Biochemist: The binder covers a surface of helices, strands and loops on a CobE/GbiG C-terminal domain-containing protein from Ectothiorhodospira.

The target sequence is: MPECPLPPLCPSSDSPGLLVGLGCQRNLSRETLEAALREALGRVGACLEAVVVLATLDARAREPAITTLASERGWAVHAYPSEALAGVHVPHPSERLRQLTGTASVAEAAAILASGAGQGRMILEKYPYRGADGGHVTVAIVQLNPSCVSEGP

The starting 79-residue minibinder is: MLLSPEEFRELAEELWEDNPFFFDYEPLAERVLGGLSPEEAEEALEEEERRARESEEEEEEEEQGIRIFRQLLRQYRPA

Computed backbone of the complex, before any changes:
Amino acid sequence: MPECPLPPLCPSSDSPGLLVGLGCQRNLSRETLEAALREALGRVGACLEAVVVLATLDARAREPAITTLASERGWAVHAYPSEALAGVHVPHPSERLRQLTGTASVAEAAAILASGAGQGRMILEKYPYRGADGGHVTVAIVQLNPSCVSEGP
Amino acid sequence: MLLSPEEFRELAEELWEDNPFFFDYEPLAERVLGGLSPEEAEEALEEEERRARESEEEEEEEEQGIRIFRQLLRQYRPA
């Protein structure tokens, strides 16, 4: 099947957009970010056109790859501080690492927070991607609840 | 209780996957597994911590990520 020839994921009036949560290293290349997004969206049968928000940690929201791609695509970028992300219940917490340190998945937590009152549905859980240049990014995708989107700035 | 090389590698990978931070832990973790001493690894972390404090855009969890990796190093038993 070719890529998405029509609007993906239920194009009708109740077809919510997708929120993409990202956890990524510093200096991520635009090429690696775009490839990661296309692969992750492909896993859920979606295209870049279904995306409405990129969500990530405050420290990563300024990465040129993120700001450039979001600007080109018209996506909002939602940035969250670490304490907000830490309070989010995520599907795949590492129990061993939490016992040692108390860490949580940034990509999943950011996508959940961006969906609002927790009414979005996670359709892609922690999806790690390594680009050809060695760059690392983790992607998660939440299917957006329309009422949560109206809470924008 | 000390971490085996396999456990250390696994936890370092999970840290990156869950919390990719300012500092890319995987290259340092591989050097440690290849024989870099804990003291040398600590010096590398201290250097990265100083760089993080000098950045206007660094957030507390980037420094926290360095602290977490330091905890893993303290529990790793080099061969």
């Amino acid at each position: 099947m070719p890529e998405c020839p029509l609007p993906p994921l239920c194009p009708s009036s109740d077809s919510p957009g997708l929120l993409v949560g990202l956890g990524c290293q510093r200096n991520l290349s635009r090429e690696t970010l775009e490839a990661a997004l296309r692969e992750a969206l492909g896993r859920v049968g979606a295209c870049l056109e279904a995306v409405v928000v990129l969500a990530t940690l405050d420290a990563r929201a300024r990465e040129p790859a993120i700001t450039t791609l979001a600007s080109e695509r018209g996506w909002a970028v939602h940035a969250y501080p670490s304490e907000a992300l830490a309070g989010v219940h995520v599907p795949h917490p590492s129990e061993r690492l939490r016992q040692l340190t108390g860490t949580a998945s940034v990509a999943e937590a950011a996508a959940i927070l961006a969906s609002g009152a927790g009414q979005g549905r996670m359709i892609l859980e922690k999806y790690p991607y390594r680009g050809a240049d060695g760059g690392h990014v983790t992607v998660a995708i939440v299917q957006l609840n329309p009422s949560c989107v109206s809470e924008g700035p | 209780m000390l971490l085996s090389p396999e456990e250390f590698r696994e936890l370092a990978e999970e840290l990156w996957e869950d919390n990719p931070f300012f500092f890319d832990y995987e290259p340092l973790a591989e050097r440690v597994l290849g024989g870099l001493s804990p003291e040398e690894a600590e010096e590398a972390l201290e250097e990265e911590e100083r760089r993080a404090r000098e950045s206007e855009e660094e957030e507390e969890e980037e420094e926290q990520g360095i602290r977490i990796f330091r905890q893993l190093l303290r529990q790793y038993r080099p061969a």

How do they meet?

Structural biologist: The binder's first helix and following loop run from the target's Arg96 and Leu97 across to its Gly23, Cys24 and His136. Acidic binder residues face several target arginines. All structures and binding effects here are computed, with no experimental measurement behind them.

Biochemist: The first candidate mutates the binder's Leu15 to Ile, Glu26 to Gln, Glu57 to Ala and Glu61 to Pro. What happens?

Structural biologist: Predicted affinity is about unchanged, so the start remains the baseline. Ile15 still rests on target Leu97. The glutamates' salt bridges to target Arg130 and Arg62 disappear, as do their hydrogen bonds to His136 and Ser82. These links seem dispensable, though effects could cancel.

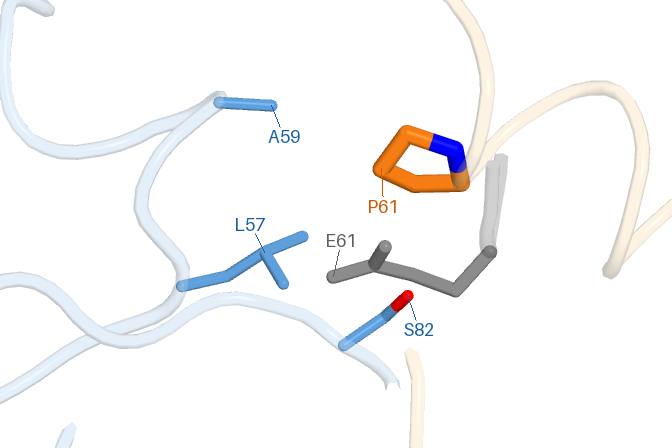
Glu61 to Pro near target Leu57, Ala59 and Ser82, with the old side chain gray, the new orange and target residues blue. Only one of the repeated predictions is pictured each time, with dashes for its possible hydrogen bonds; some don't hold up in repeat predictions, and the text doesn't count them.

Biochemist: What about Met1 to Gln with Ala52 to Leu?

Structural biologist: The modelled interaction gets much stronger, and this becomes the baseline. Neither old residue has a steady target contact, nor does Leu52 in helix 3, while Gln1 only grazes target Arg96. Elsewhere, binder Leu3, Asp18 and Pro20 gain contacts with target Arg96, Ala104 and His136, respectively. The effect may be indirect, and neither mutation can be credited alone.

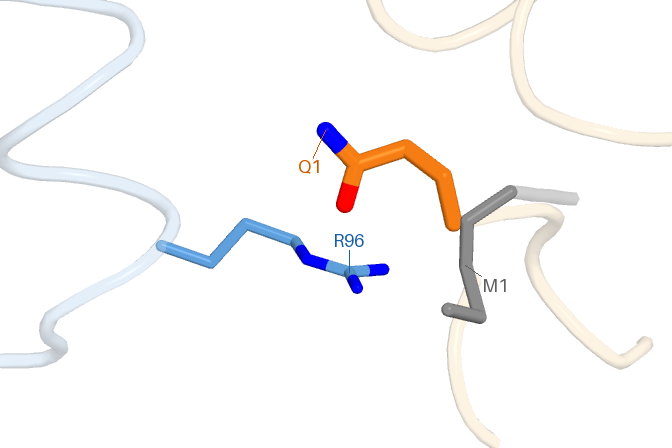
Met1 to Gln near target Arg96, with the old binder laid onto the new pose.

Biochemist: And Glu14 to Asp with Glu59 to Met?

Structural biologist: Predicted affinity decreases, so both are dropped. In helix 1, the shorter Asp14 trades a hydrogen bond to target Ser94 for a salt bridge to Lys126. Met59, in a loop, touches target Arg26 and Ala59 but cannot keep glutamate's salt bridge to Arg60. Either mutation could be responsible.

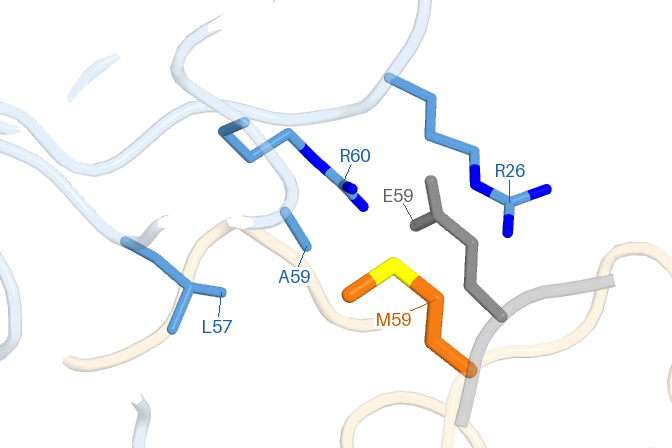
Glu59 to Met beside target Arg26, Leu57, Ala59 and Arg60.

Biochemist: Suppose Glu59 goes to Asn, and Gln71 to Met?

Structural biologist: Predicted binding holds level, and the baseline stays. Asn59 hydrogen-bonds to target Arg26, while Met71 in helix 4 touches target Leu100 more lightly than glutamine does. The Arg60 salt bridge is lost here too, so it seems inessential.

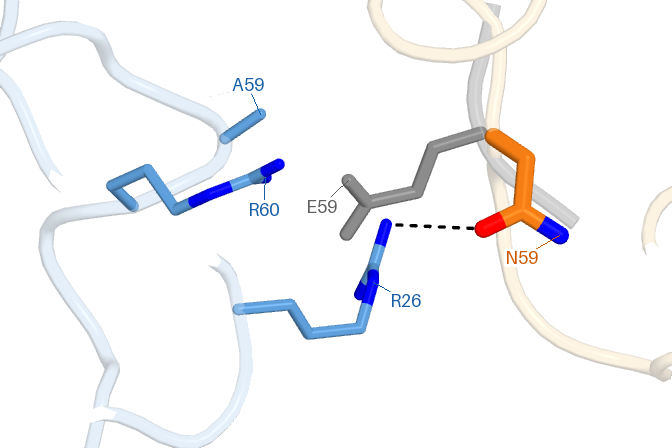
Glu59 to Asn beside target Arg26, Ala59 and Arg60.

Biochemist: How does Trp16 to Phe, in helix 1, fare?

Structural biologist: It is predicted to weaken binding sharply and is not kept. Trp16 lies against target Gln25 and His136, whereas the mutant cannot be placed reliably on the target. This baseline may depend on the broader indole ring.

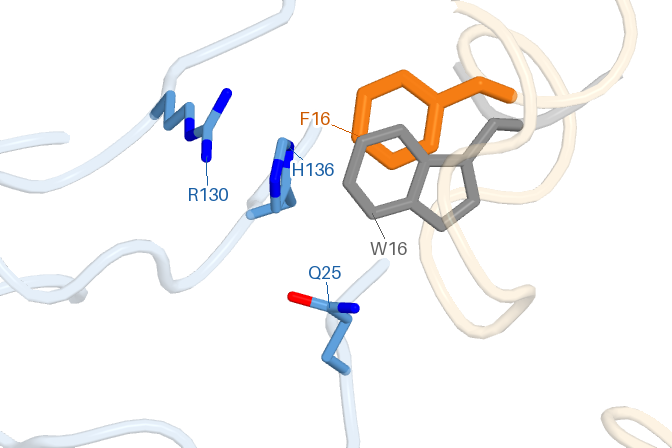
Trp16 to Phe with target Gln25, Arg130 and His136.

Biochemist: And Phe23 to Gly, in the loop after that helix?

Structural biologist: Predicted affinity hardly moves, so Phe23 stays. Neither residue makes steady contact with the target, which probably explains why the ring can go.

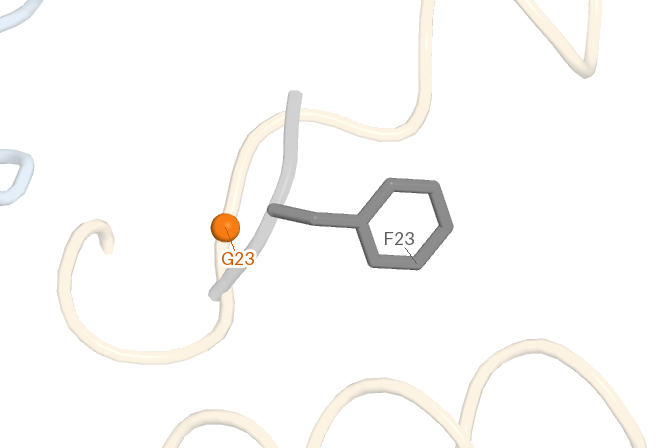
Phe23 to Gly, with no target residue close enough to be drawn.

Biochemist: What comes of Glu17 to Gln with Pro20 to Asp?

Structural biologist: The modelled interaction gets far weaker, and both are discarded. Glu17 touches target Pro128 and makes a backbone hydrogen bond to Thr138, while Pro20 nestles against target Gly23, Cys24 and His136. The mutant has no dependable pose. A charge may suit proline's snug site poorly, but this pair cannot isolate that.

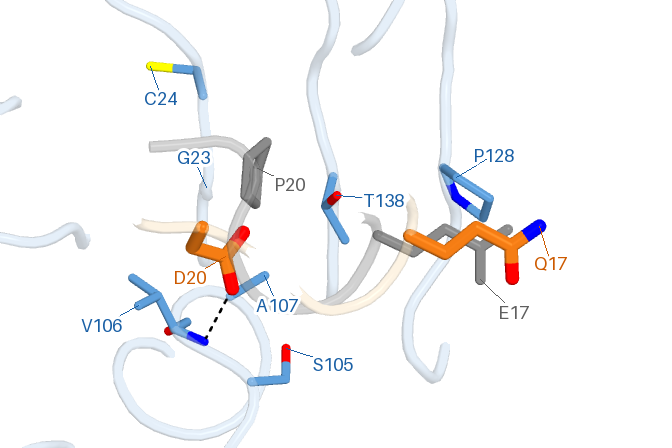
Pro20 to Asp and Glu17 to Gln among target Gly23, Cys24, Val106, Pro128 and Thr138.

Biochemist: What does Leu15 to Met do?

Structural biologist: Predicted affinity decreases, so leucine stays. Both side chains meet target Leu97, but binder Pro20 loses its contact with target His136. Since isoleucine is tolerated in the first candidate, a branched side chain may seat helix 1 better than flexible methionine.

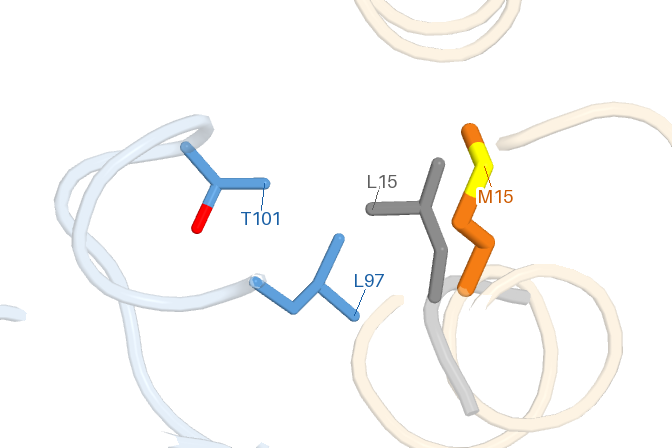
Leu15 to Met beside target Leu97 and Thr101.

Biochemist: How about reversing a charge in helix 4, Glu61 to Arg?

Structural biologist: That is predicted to weaken binding, and the baseline stands. Glu61 touches target Leu57 and sits near the like-charged Asp58, with which Arg61 forms a salt bridge. But the Leu57 contact goes, and binder Phe21 loses both its contact with target Val106 and its backbone hydrogen bond to Arg60. The rearrangement may cost more than the bridge earns.

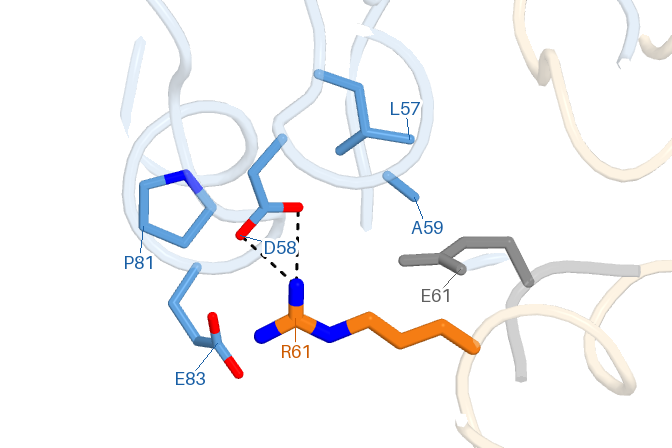
Glu61 to Arg near target Leu57, Asp58 and Ala59.

Biochemist: And Phe21 to Glu, in the loop after helix 1?

Structural biologist: Predicted affinity increases, giving a new baseline. Phe21 lies against target Leu57, Arg60 and Val106. Glu21 keeps only the Leu57 contact and the backbone hydrogen bond to Arg60. A negative charge may suit this arginine-rich neighbourhood, although no new salt bridge appears to explain the gain.

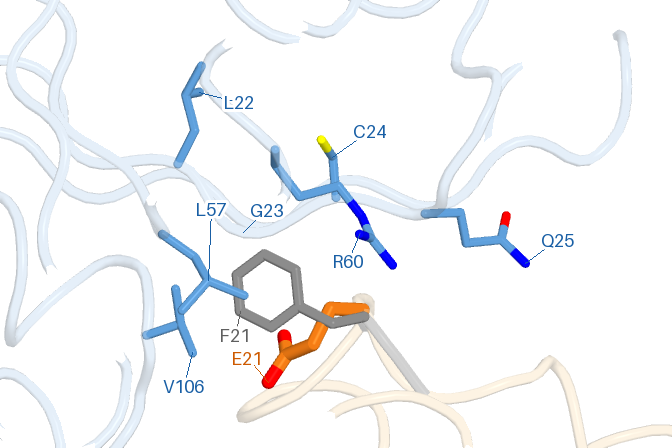
Phe21 to Glu near target Leu57, Arg60 and Val106.

Biochemist: Next door, what about Pro20 to Leu?

Structural biologist: The modelled interaction gets much weaker, so proline stays. Pro20 fits against target Gly23, Cys24, His136 and Thr138, while Leu20 merely brushes Thr103. Binder Glu21 and Glu59 also lose their links to target Arg60. Hydrophobicity alone seems insufficient, and proline's compact, rigid ring probably shapes the loop to fit.

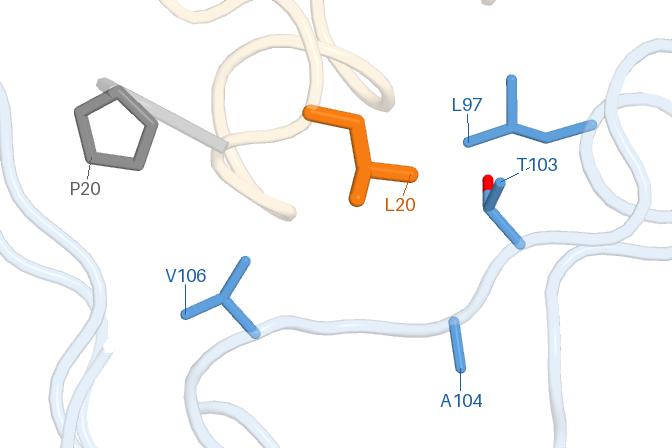
Pro20 to Leu near target Leu97, Thr103, Ala104 and Val106, with the old binder laid onto the new pose.

Biochemist: Now take Trp16 to Ser, Pro20 to Thr, Leu52 to Glu and Ile68 to Val together.

Structural biologist: Predicted affinity decreases steeply, and none is kept. In the baseline, Trp16 hydrogen-bonds to target His136, Pro20 fills its site, Leu52 grazes target Arg26 and Ile68 meets target Thr101. The mutant's placement is too uncertain to read contacts. Losing proline is a plausible cause, but the others may contribute.

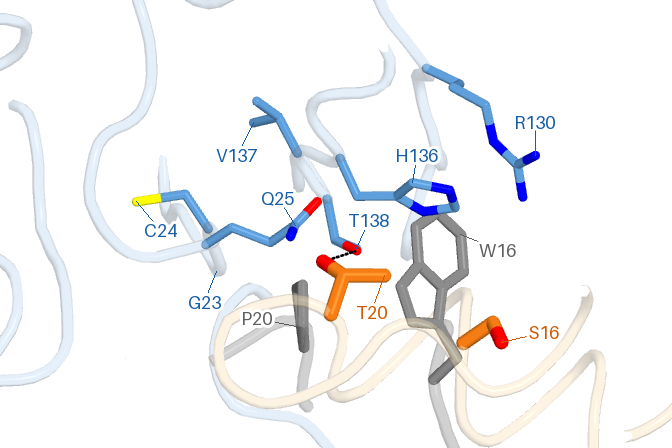
Pro20 to Thr and Trp16 to Ser near target Gly23, Cys24, His136 and Thr138.

Biochemist: What about Gln64 to Ala, in helix 4?

Structural biologist: The modelled interaction stays about the same, as does the baseline. Glutamine only skims target Thr101, so alanine apparently gives up little by losing that contact.

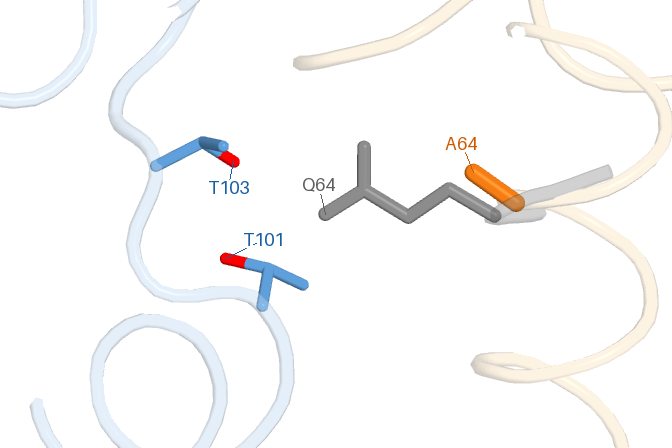
Gln64 to Ala near target Thr101 and Thr103.

Biochemist: And Gln64 to Ala combined with Asp18 to Ala, Asn19 to His and Leu72 to Ile?

Structural biologist: There is no clear change in predicted affinity, so none is adopted. Ala18 loses the salt bridge to target Lys126 but keeps the backbone hydrogen bond to Val106. Where Asn19 touches the target only lightly, His19 hydrogen-bonds to its Thr101 and Thr103 backbone. Ile72 sits more firmly on target Leu100, and Ala64 again makes no steady contact. The new contacts bring no evident net gain.

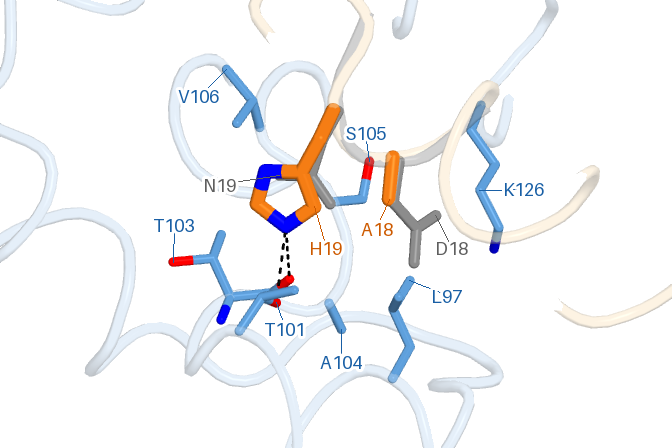
Asp18 to Ala and Asn19 to His near target Thr101, Thr103, Val106 and Lys126.

Biochemist: What if Asp18 to Ala and Asn19 to His come with Phe23 to Gly and Gln75 to Met?

Structural biologist: This set is predicted to strengthen binding and becomes the baseline. Ala18 again keeps its backbone bond while giving up the salt bridge. His19 lies against target Thr101 and Thr103, hydrogen-bonding to Thr103 and the Ala104 backbone, as suits a polar ring. Gly23 makes no steady contact, and Met75, like glutamine, only grazes target Leu100. The previous candidate shares the mutations at 18 and 19, so the combination seems to matter.

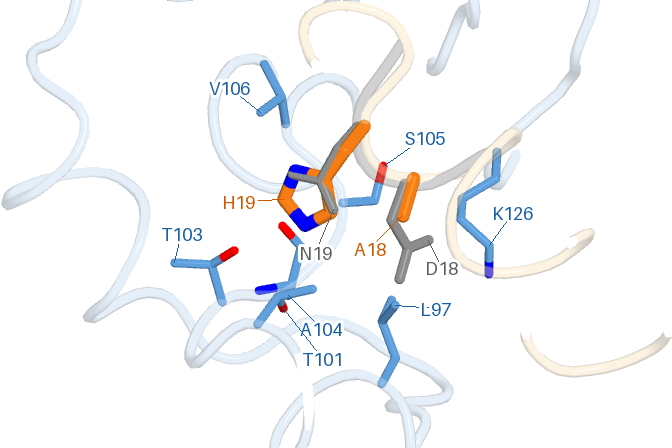
Asp18 to Ala and Asn19 to His near target Thr101, Thr103, Ala104 and Val106.

Biochemist: What does Trp16 to Phe do on this baseline?

Structural biologist: Predicted affinity is roughly unchanged, and tryptophan is retained. Trp16 rests on target Pro128, Arg130 and His136, while Phe16 just brushes His136. The same mutation is very costly on the earlier baseline, so the intervening changes may have reduced reliance on this ring.

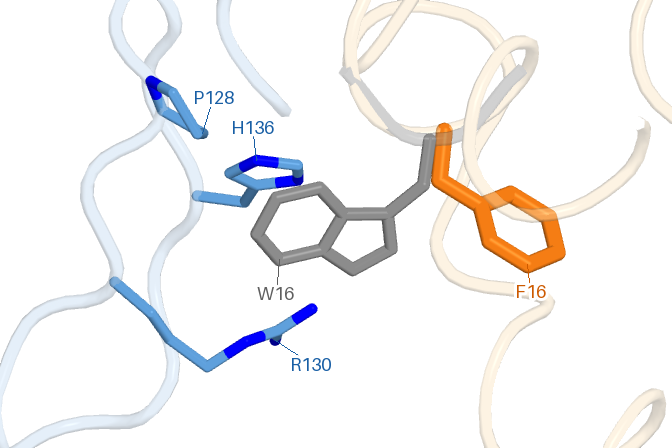
Trp16 to Phe with target Pro128, Arg130 and His136.

Biochemist: Which design comes out best overall?

Structural biologist: The one carrying Gln1, Ala18, His19, Glu21, Gly23, Leu52 and Met75. Its predicted affinity is far above the start's, and its interface is modelled with confidence.

Its sequence is: QLLSPEEFRELAEELWEAHPEFGDYEPLAERVLGGLSPEEAEEALEEEERRLRESEEEEEEEEQGIRIFRQLLRMYRPA

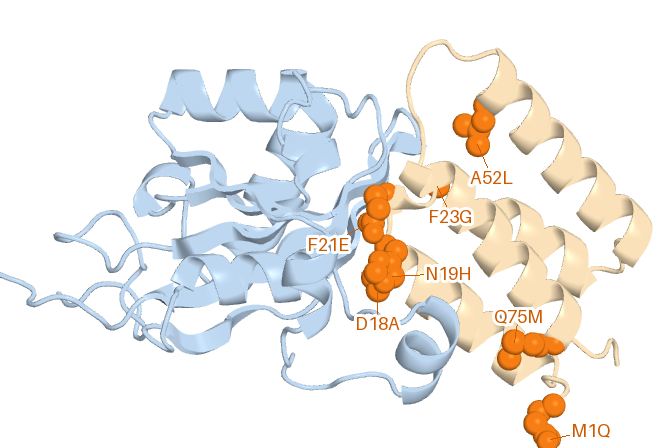
The final complex, with the target pale blue, the binder pale orange and side chains that differ from the start as orange spheres.

Biochemist: So what does this target want from a binder?

Structural biologist: The predictions favor an interface carried by helix 1 and the following loop. Binder Pro20 against target Gly23 and Cys24 is the clearest preference, since every candidate replacing it fares far worse. Position 15 suits a branched hydrophobic residue against target Leu97, and tryptophan is the safer choice at 16, beside target His136.

Positions 17, 18 and 21 supply backbone hydrogen bonds to target Thr138, Val106 and Arg60. Glutamate is favored over phenylalanine at 21, and alanine at 18 with histidine at 19 is favored in the right combination. Binder Leu11 and Ile68 cover target Leu100, while acidic residues at 24, 26, 61 and 62 face target arginines, though individual salt bridges can be expendable.

The predictions argue against methionine at 15, arginine at 61, and accepting a new contact at the price of disturbing the loop around Pro20.